The target is a bacterial HicB-like antitoxin of a toxin-antitoxin system, possibly a single domain of the protein, with this sequence: MAKKSMRYTATDGKMVLVLEVAEEGGFTVTAPFIPGLDTEAETLEEAFAMAKDCAAALKSARAQMARRRKRISRSDTR

The starting design is a 93-residue minibinder: SLRERVREFMADPGREELVIRMRVRGNTIILRLERRPDRFVLSSQLIGEDHDYLLTQEIDLEATSEEIEAFAQWHLKIQRDLIAAVERRRRQQ

Folding the sequences together gives this model.
Amino acid sequence: MAKKSMRYTATDGKMVLVLEVAEEGGFTVTAPFIPGLDTEAETLEEAFAMAKDCAAALKSARAQMARRRKRISRSDTR
Amino acid sequence: SLRERVREFMADPGREELVIRMRVRGNTIILRLERRPDRFVLSSQLIGEDHDYLLTQEIDLEATSEEIEAFAQWHLKIQRDLIAAVERRRRQQ
Repeated sequence: MAKKSMRYTATDGKMVLVLEVAEEGGFTVTAPFIPGLDTEAETLEEAFAMAKDCAAALKSARAQMARRRKRISRSDTR
Repeated sequence: SLRERVREFMADPGREELVIRMRVRGNTIILRLERRPDRFVLSSQLIGEDHDYLLTQEIDLEATSEEIEAFAQWHLKIQRDLIAAVERRRRQQ
């Protein structure tokens, strides 16, 4: 028989997550509106906490890379 | 009981939804089982004074009453754990 639906959509009103039950237990967590977010959690509460932290880290890393690109470009033209 | 409510719903193919409302520690949990043409949709919503969480799951129409009851019990466990987490945060503030 085909294995079905161990996939959940969850929201806290601010963030939408897709949770899939992992074979080892817990959830794999992705966010359809936040590209690159991919994490794991044991509980729904942890999923939102980890996703929030991951989203913040992604935003910070992308901003830092943009600043470094700008700085390097200016150095080259000197 | 949840078991009996799910069995009654599953035994009546013309019934489109089952809704169970519960009060738990000052929160409301709404468990909803919907019959759609191509699937069941099981959802649980946790509503409190400053929070509103919704968990939704699509289930194949082949699922048995026992499987759906197990999914529903899992939803309730998740929502009760979430209540505990929210209470922990309030105590830390």

The target site comprises a strand (R7 to T11), its flanking loop residues M6 and D12, F27 on another strand, and a helical patch (L44, E45, F48, A49) preceded by T43. The binder's fourth strand pairs with the target's strand, while its second helix meets M6, L44 and E45. All structures and binding outcomes here are computer predictions, not measurements. Each round mutates the parent sequence, meaning the best design so far.

## Round 1: A85V

Compared with the parent sequence, the binder carrying A85V shows a predicted loss of affinity. A85, on the second helix, packs against target E45. The variant has no reliable docked structure, but branched valine may be too bulky here.

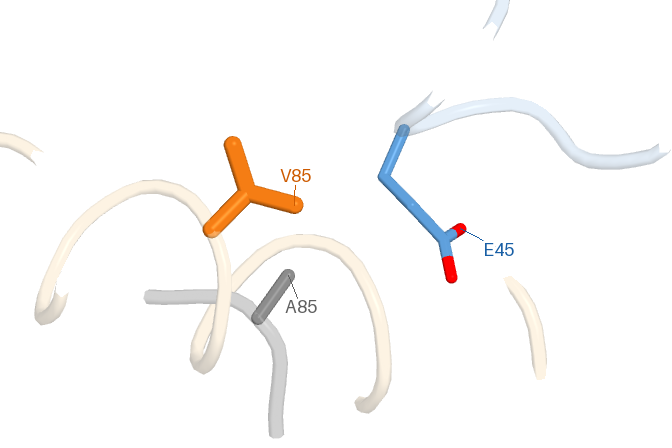
A85V beside target E45, with the old side chain gray, the new one orange and target residues blue. These views use one predicted model apiece and draw its polar contacts as dashes; the description keeps to bonds found in a majority of the models.

## Round 2: E58G

E58G makes predicted binding weaker. Binder E58 only grazes target R7, and the variant cannot be placed confidently. Glycine may loosen the pairing strand by making its backbone more flexible.

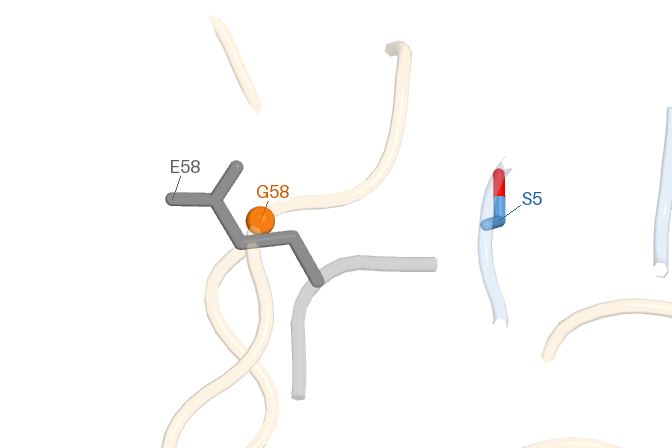
E58G with target S5.

## Round 3: L55T and L82H

Together, L55T and L82H reduce predicted binding. Binder L55 packs from the strand against target Y8, A10 and L44, while L82 meets E45 from the helix. No dependable pose emerges. Losing leucine's nonpolar surface at 55 could be costly, but the two effects cannot be separated.

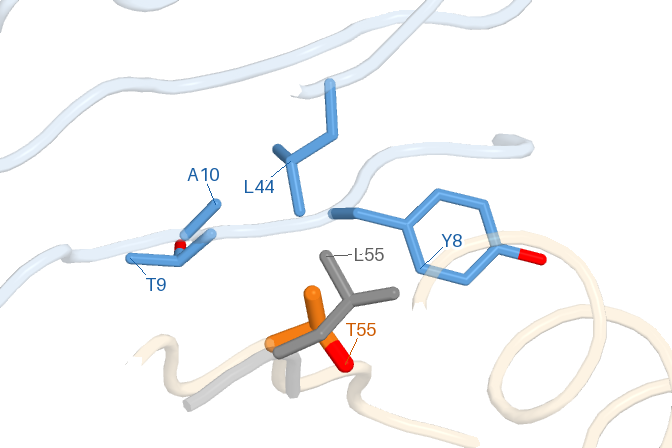
L55T with target Y8, T9, A10 and L44.

## Round 4: D52N, L54Q and R89M

If D52N, L54Q and R89M are introduced, binding is expected to weaken. In the parent sequence, D52 brushes target T11 to G13, L54 makes a backbone hydrogen bond with T11, and R89 forms a salt bridge with E45. Methionine cannot form that bridge, which may contribute, although the variant's placement is uncertain.

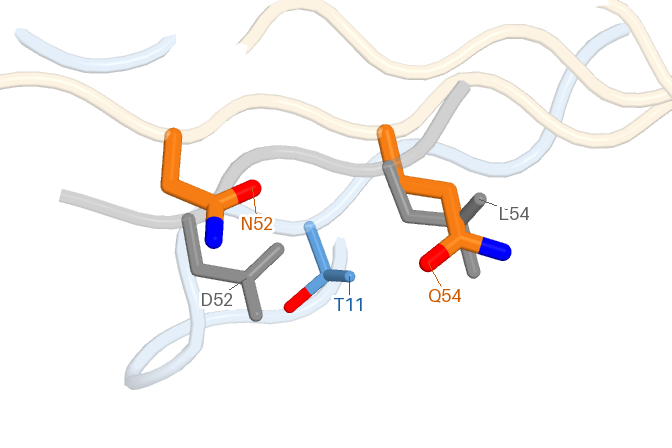
L54Q and D52N with target T11.

## Round 5: T56I and F71Q

T56I and F71Q appear to leave predicted affinity higher. Binder position 56 keeps its backbone hydrogen bond with target T9, and isoleucine suits a strand. On the helix, position 71 exchanges packing on target M6 for a hydrogen bond to Y8. Either change could be responsible, and both enter the parent sequence.

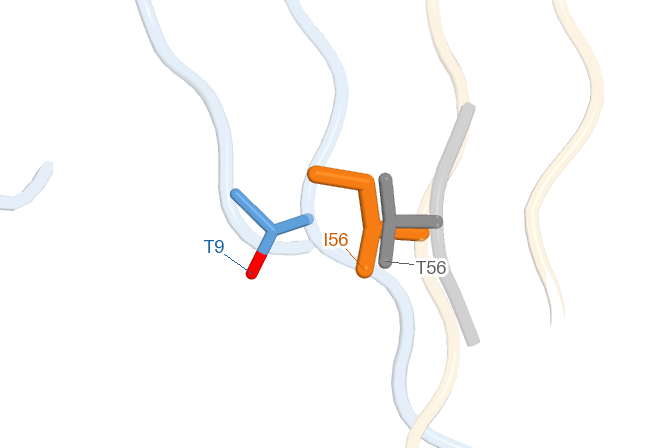
T56I with target T9.

## Round 6: Y53F, L54N and A70R

According to the prediction, the variant with Y53F, L54N and A70R binds far worse than the parent sequence. Binder Y53 packs on target D12 and F48, L54 both bonds to and packs on T11, and A70 has no steady contact. Losing the tyrosine hydroxyl or the leucine packing might matter, but there is no trustworthy pose to consult.

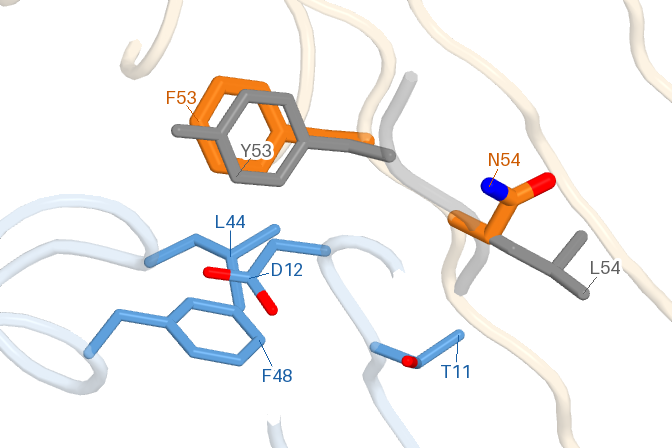
Y53F and L54N with target T11, D12, L44 and F48.

## Round 7: Y53W, Q57D and R89F

The binder carrying Y53W, Q57D and R89F shows a large predicted loss of affinity. These mutations enlarge the ring against target F48, put a charge where Q57 packs on target Y8, and remove the salt bridge to E45. Any could contribute, and the new contacts are unresolved.

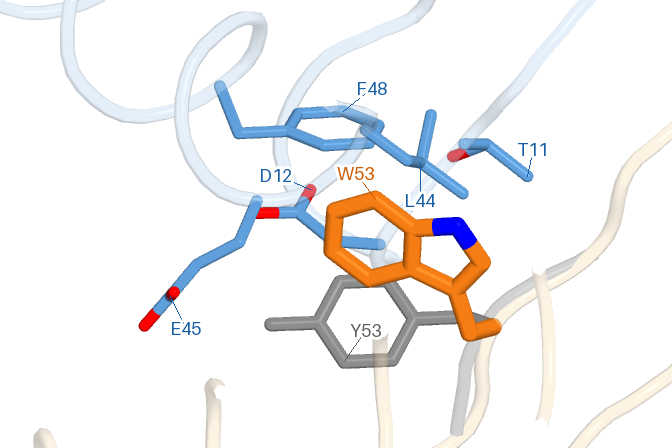
Y53W, laid onto the parent sequence's pose, with target T11, D12, L44, E45 and F48.

## Round 8: D52E and L54M

D52E and L54M make predicted binding weaker. Binder position 52 still only brushes target T11 and D12. M54 retains the backbone hydrogen bond to T11 but loses leucine's packing there, suggesting that the side chain matters too.

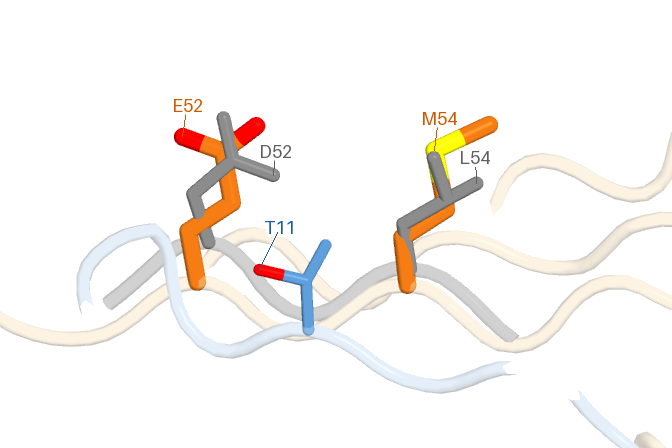
L54M and D52E with target T11.

## Round 9: L54Y

L54Y reduces predicted binding. The variant gives no confident structure to compare with leucine's bond and packing at target T11. Because this mutation stands alone, it supports the inference that leucine's particular shape suits the position.

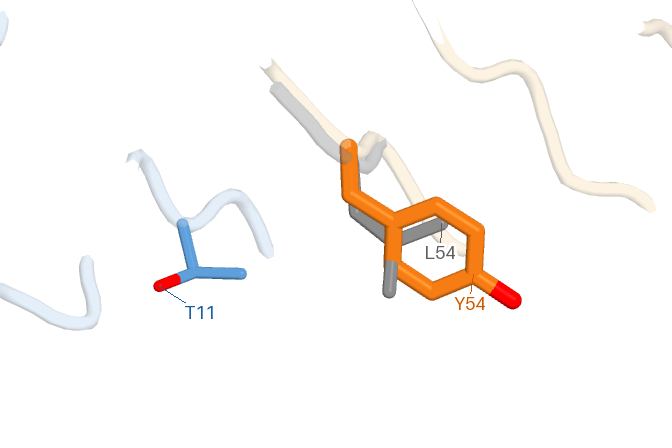
L54Y with target T11.

## Round 10: E58Y, A85E and R88Y

If E58Y, A85E and R88Y are introduced, binding is expected to weaken greatly. Binder E58 and R88 have no steady contacts, whereas A85 packs on target E45. A larger, negative side chain could crowd and repel that glutamate, though the variant has no reliable pose and A85E is not isolated.

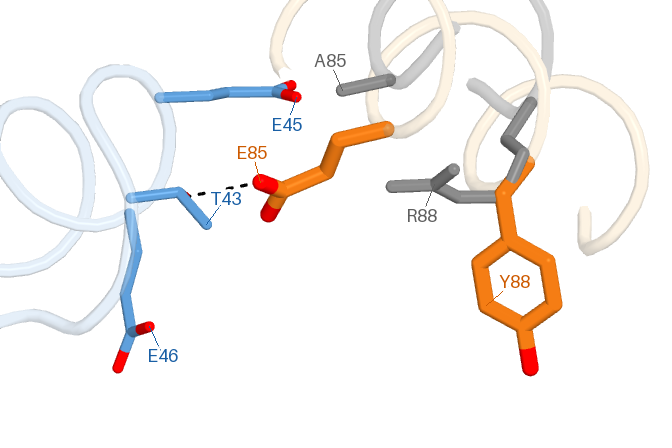
A85E and R88Y with target T43, E45 and E46.

## Round 11: I56V

I56V seems to leave predicted affinity where it was. Both residues favor strands and make the same backbone hydrogen bond with target T9, so the extra carbon apparently matters little. The parent sequence keeps I56.

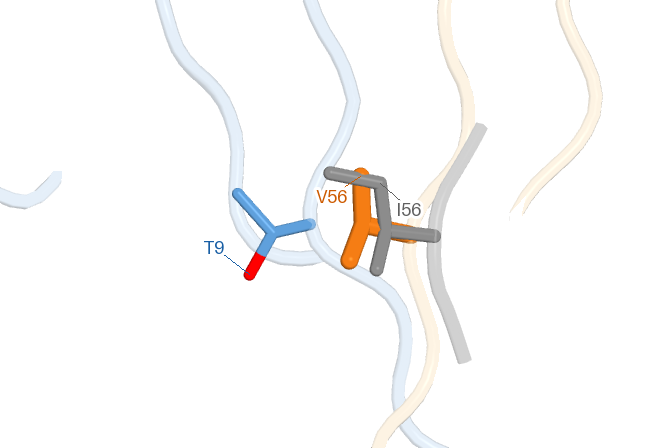
I56V with target T9.

## Round 12: Q45R, Q71Y and W74P

The variant with Q45R, Q71Y and W74P is predicted to bind better than the parent sequence. Binder position 45, on the third strand, has no steady contact before or after. Binder Q71 and W74 both give up hydrogen bonds to target Y8: Y71 packs on M6 instead, and P74 only grazes Y8. Proline usually disturbs helices, so the gain is not readily explained. All three mutations are carried forward.

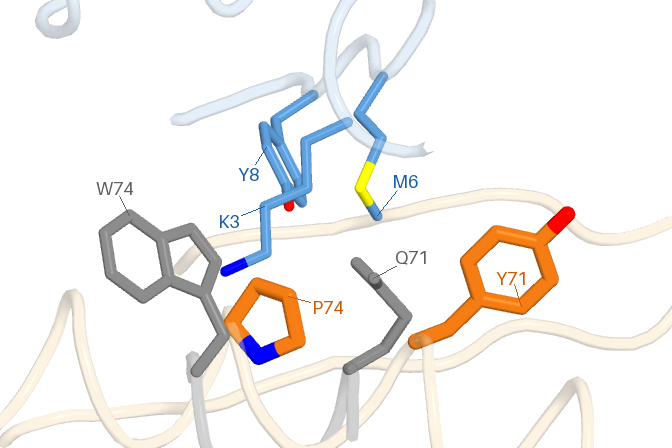
Q71Y and W74P with target K3, M6 and Y8.

## Round 13: L82F

The binder carrying L82F shows a predicted loss of affinity. Leucine and phenylalanine both pack on target L44 and E45, so the contacts alone do not explain it. The larger ring may fit less comfortably between the helices.

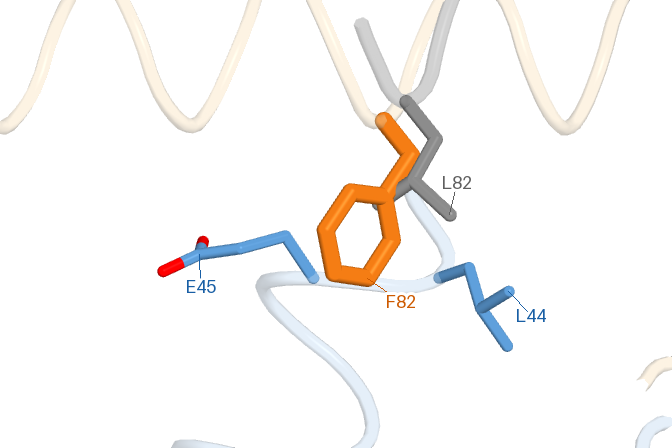
L82F with target L44 and E45.

## Round 14: L54I, Q57P and Y71F

L54I, Q57P and Y71F make predicted binding much weaker. The original residues contact target T11, Y8 and M6, respectively, and the variant cannot be docked with confidence. Proline lacks a backbone amide hydrogen and could distort the pairing strand, but the other mutations may also contribute.

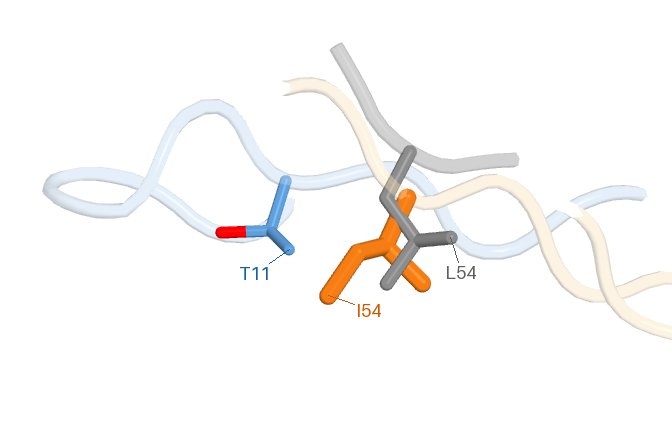
L54I with target T11.

## Round 15: L55I, P74M and L82R

Together, L55I, P74M and L82R sharply reduce predicted binding. Binder L55 packs on target Y8, P74 grazes it, and L82 lies against L44 and E45. Arginine might be too large despite complementing E45's charge, though an uncertain pose and three changes leave the cause open.

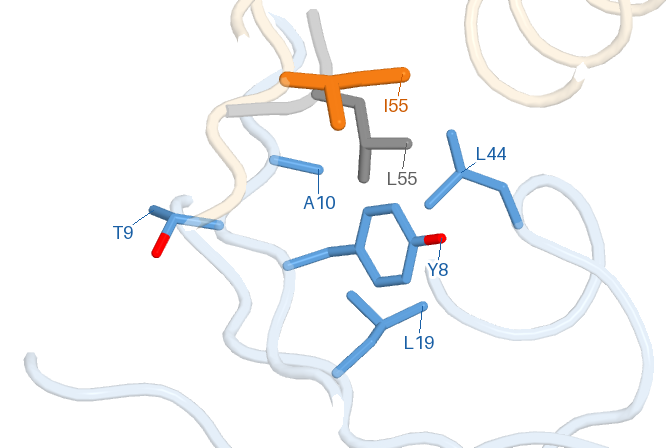
L55I with target Y8, T9, A10, L19 and L44.

## Round 16: L82A

If L82A is introduced, binding is expected to improve greatly. Alanine makes only slight contact with target L44 and E45, where leucine packed, but binder Y53 and V86 now pack on E45. Removing bulk probably lets the surfaces settle closer, consistent with the poorer predictions for variants carrying histidine, phenylalanine or arginine here. A82 enters the parent sequence.

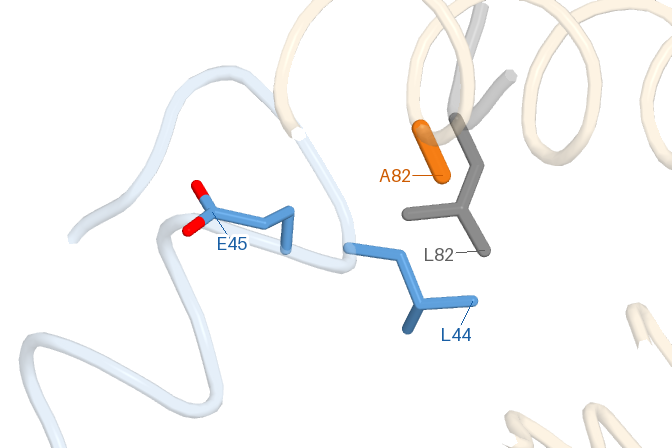
L82A with target L44 and E45.

## Round 17: Q73R

Q73R appears to leave predicted affinity about the same. Neither side chain at this helix position contacts the target steadily, so the added charge has no evident partner. Q73 is retained.

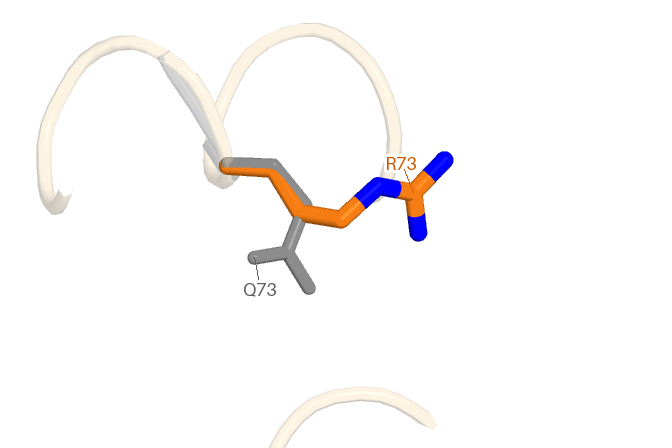
Q73R, with no target residue close enough to be drawn.

## The final design

The best design comes from round 16 and differs from the start by Q45R, T56I, F71Y, W74P and L82A. It has a confidently modelled interface and is predicted to bind far better than the starting design.

Its sequence is: SLRERVREFMADPGREELVIRMRVRGNTIILRLERRPDRFVLSSRLIGEDHDYLLIQEIDLEATSEEIEAYAQPHLKIQRDAIAAVERRRRQQ

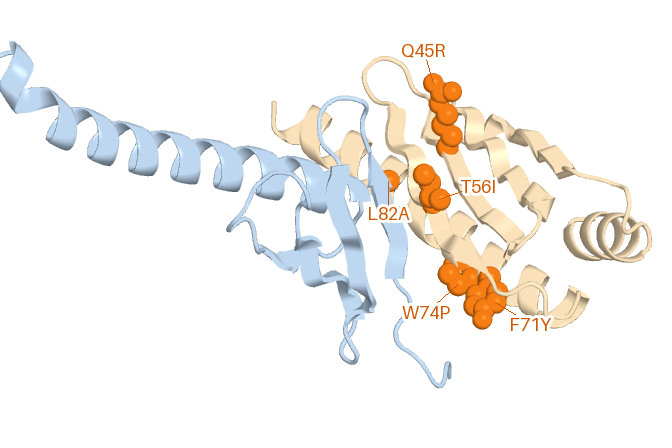
The final complex, with the target pale blue, the binder pale orange and the changed side chains as orange spheres.

## What this target wants

The predictions favor an intact binder strand from 53 to 57, with backbone hydrogen bonds from 54 to target T11 and from 56 to T9. Leucine is preferred at 54, and isoleucine or valine serves at 56. Y53 covers target D12, L44, E45 and F48, while L55 and Q57 pack on Y8. These three are worth keeping, although each was changed only alongside other mutations.

On the binder's helix, Y71 packs on target M6, H75 on Y8, and nonpolar I78 on Y8, F27 and L44. Near target E45, the predictions favor small alanines at 82 and 85, with V86 packing alongside and positively charged R89 supplying a salt bridge. They argue against bulk at 82 or 85 and glycine at 58, and less directly against proline at 57, a negative charge at 85 or loss of R89.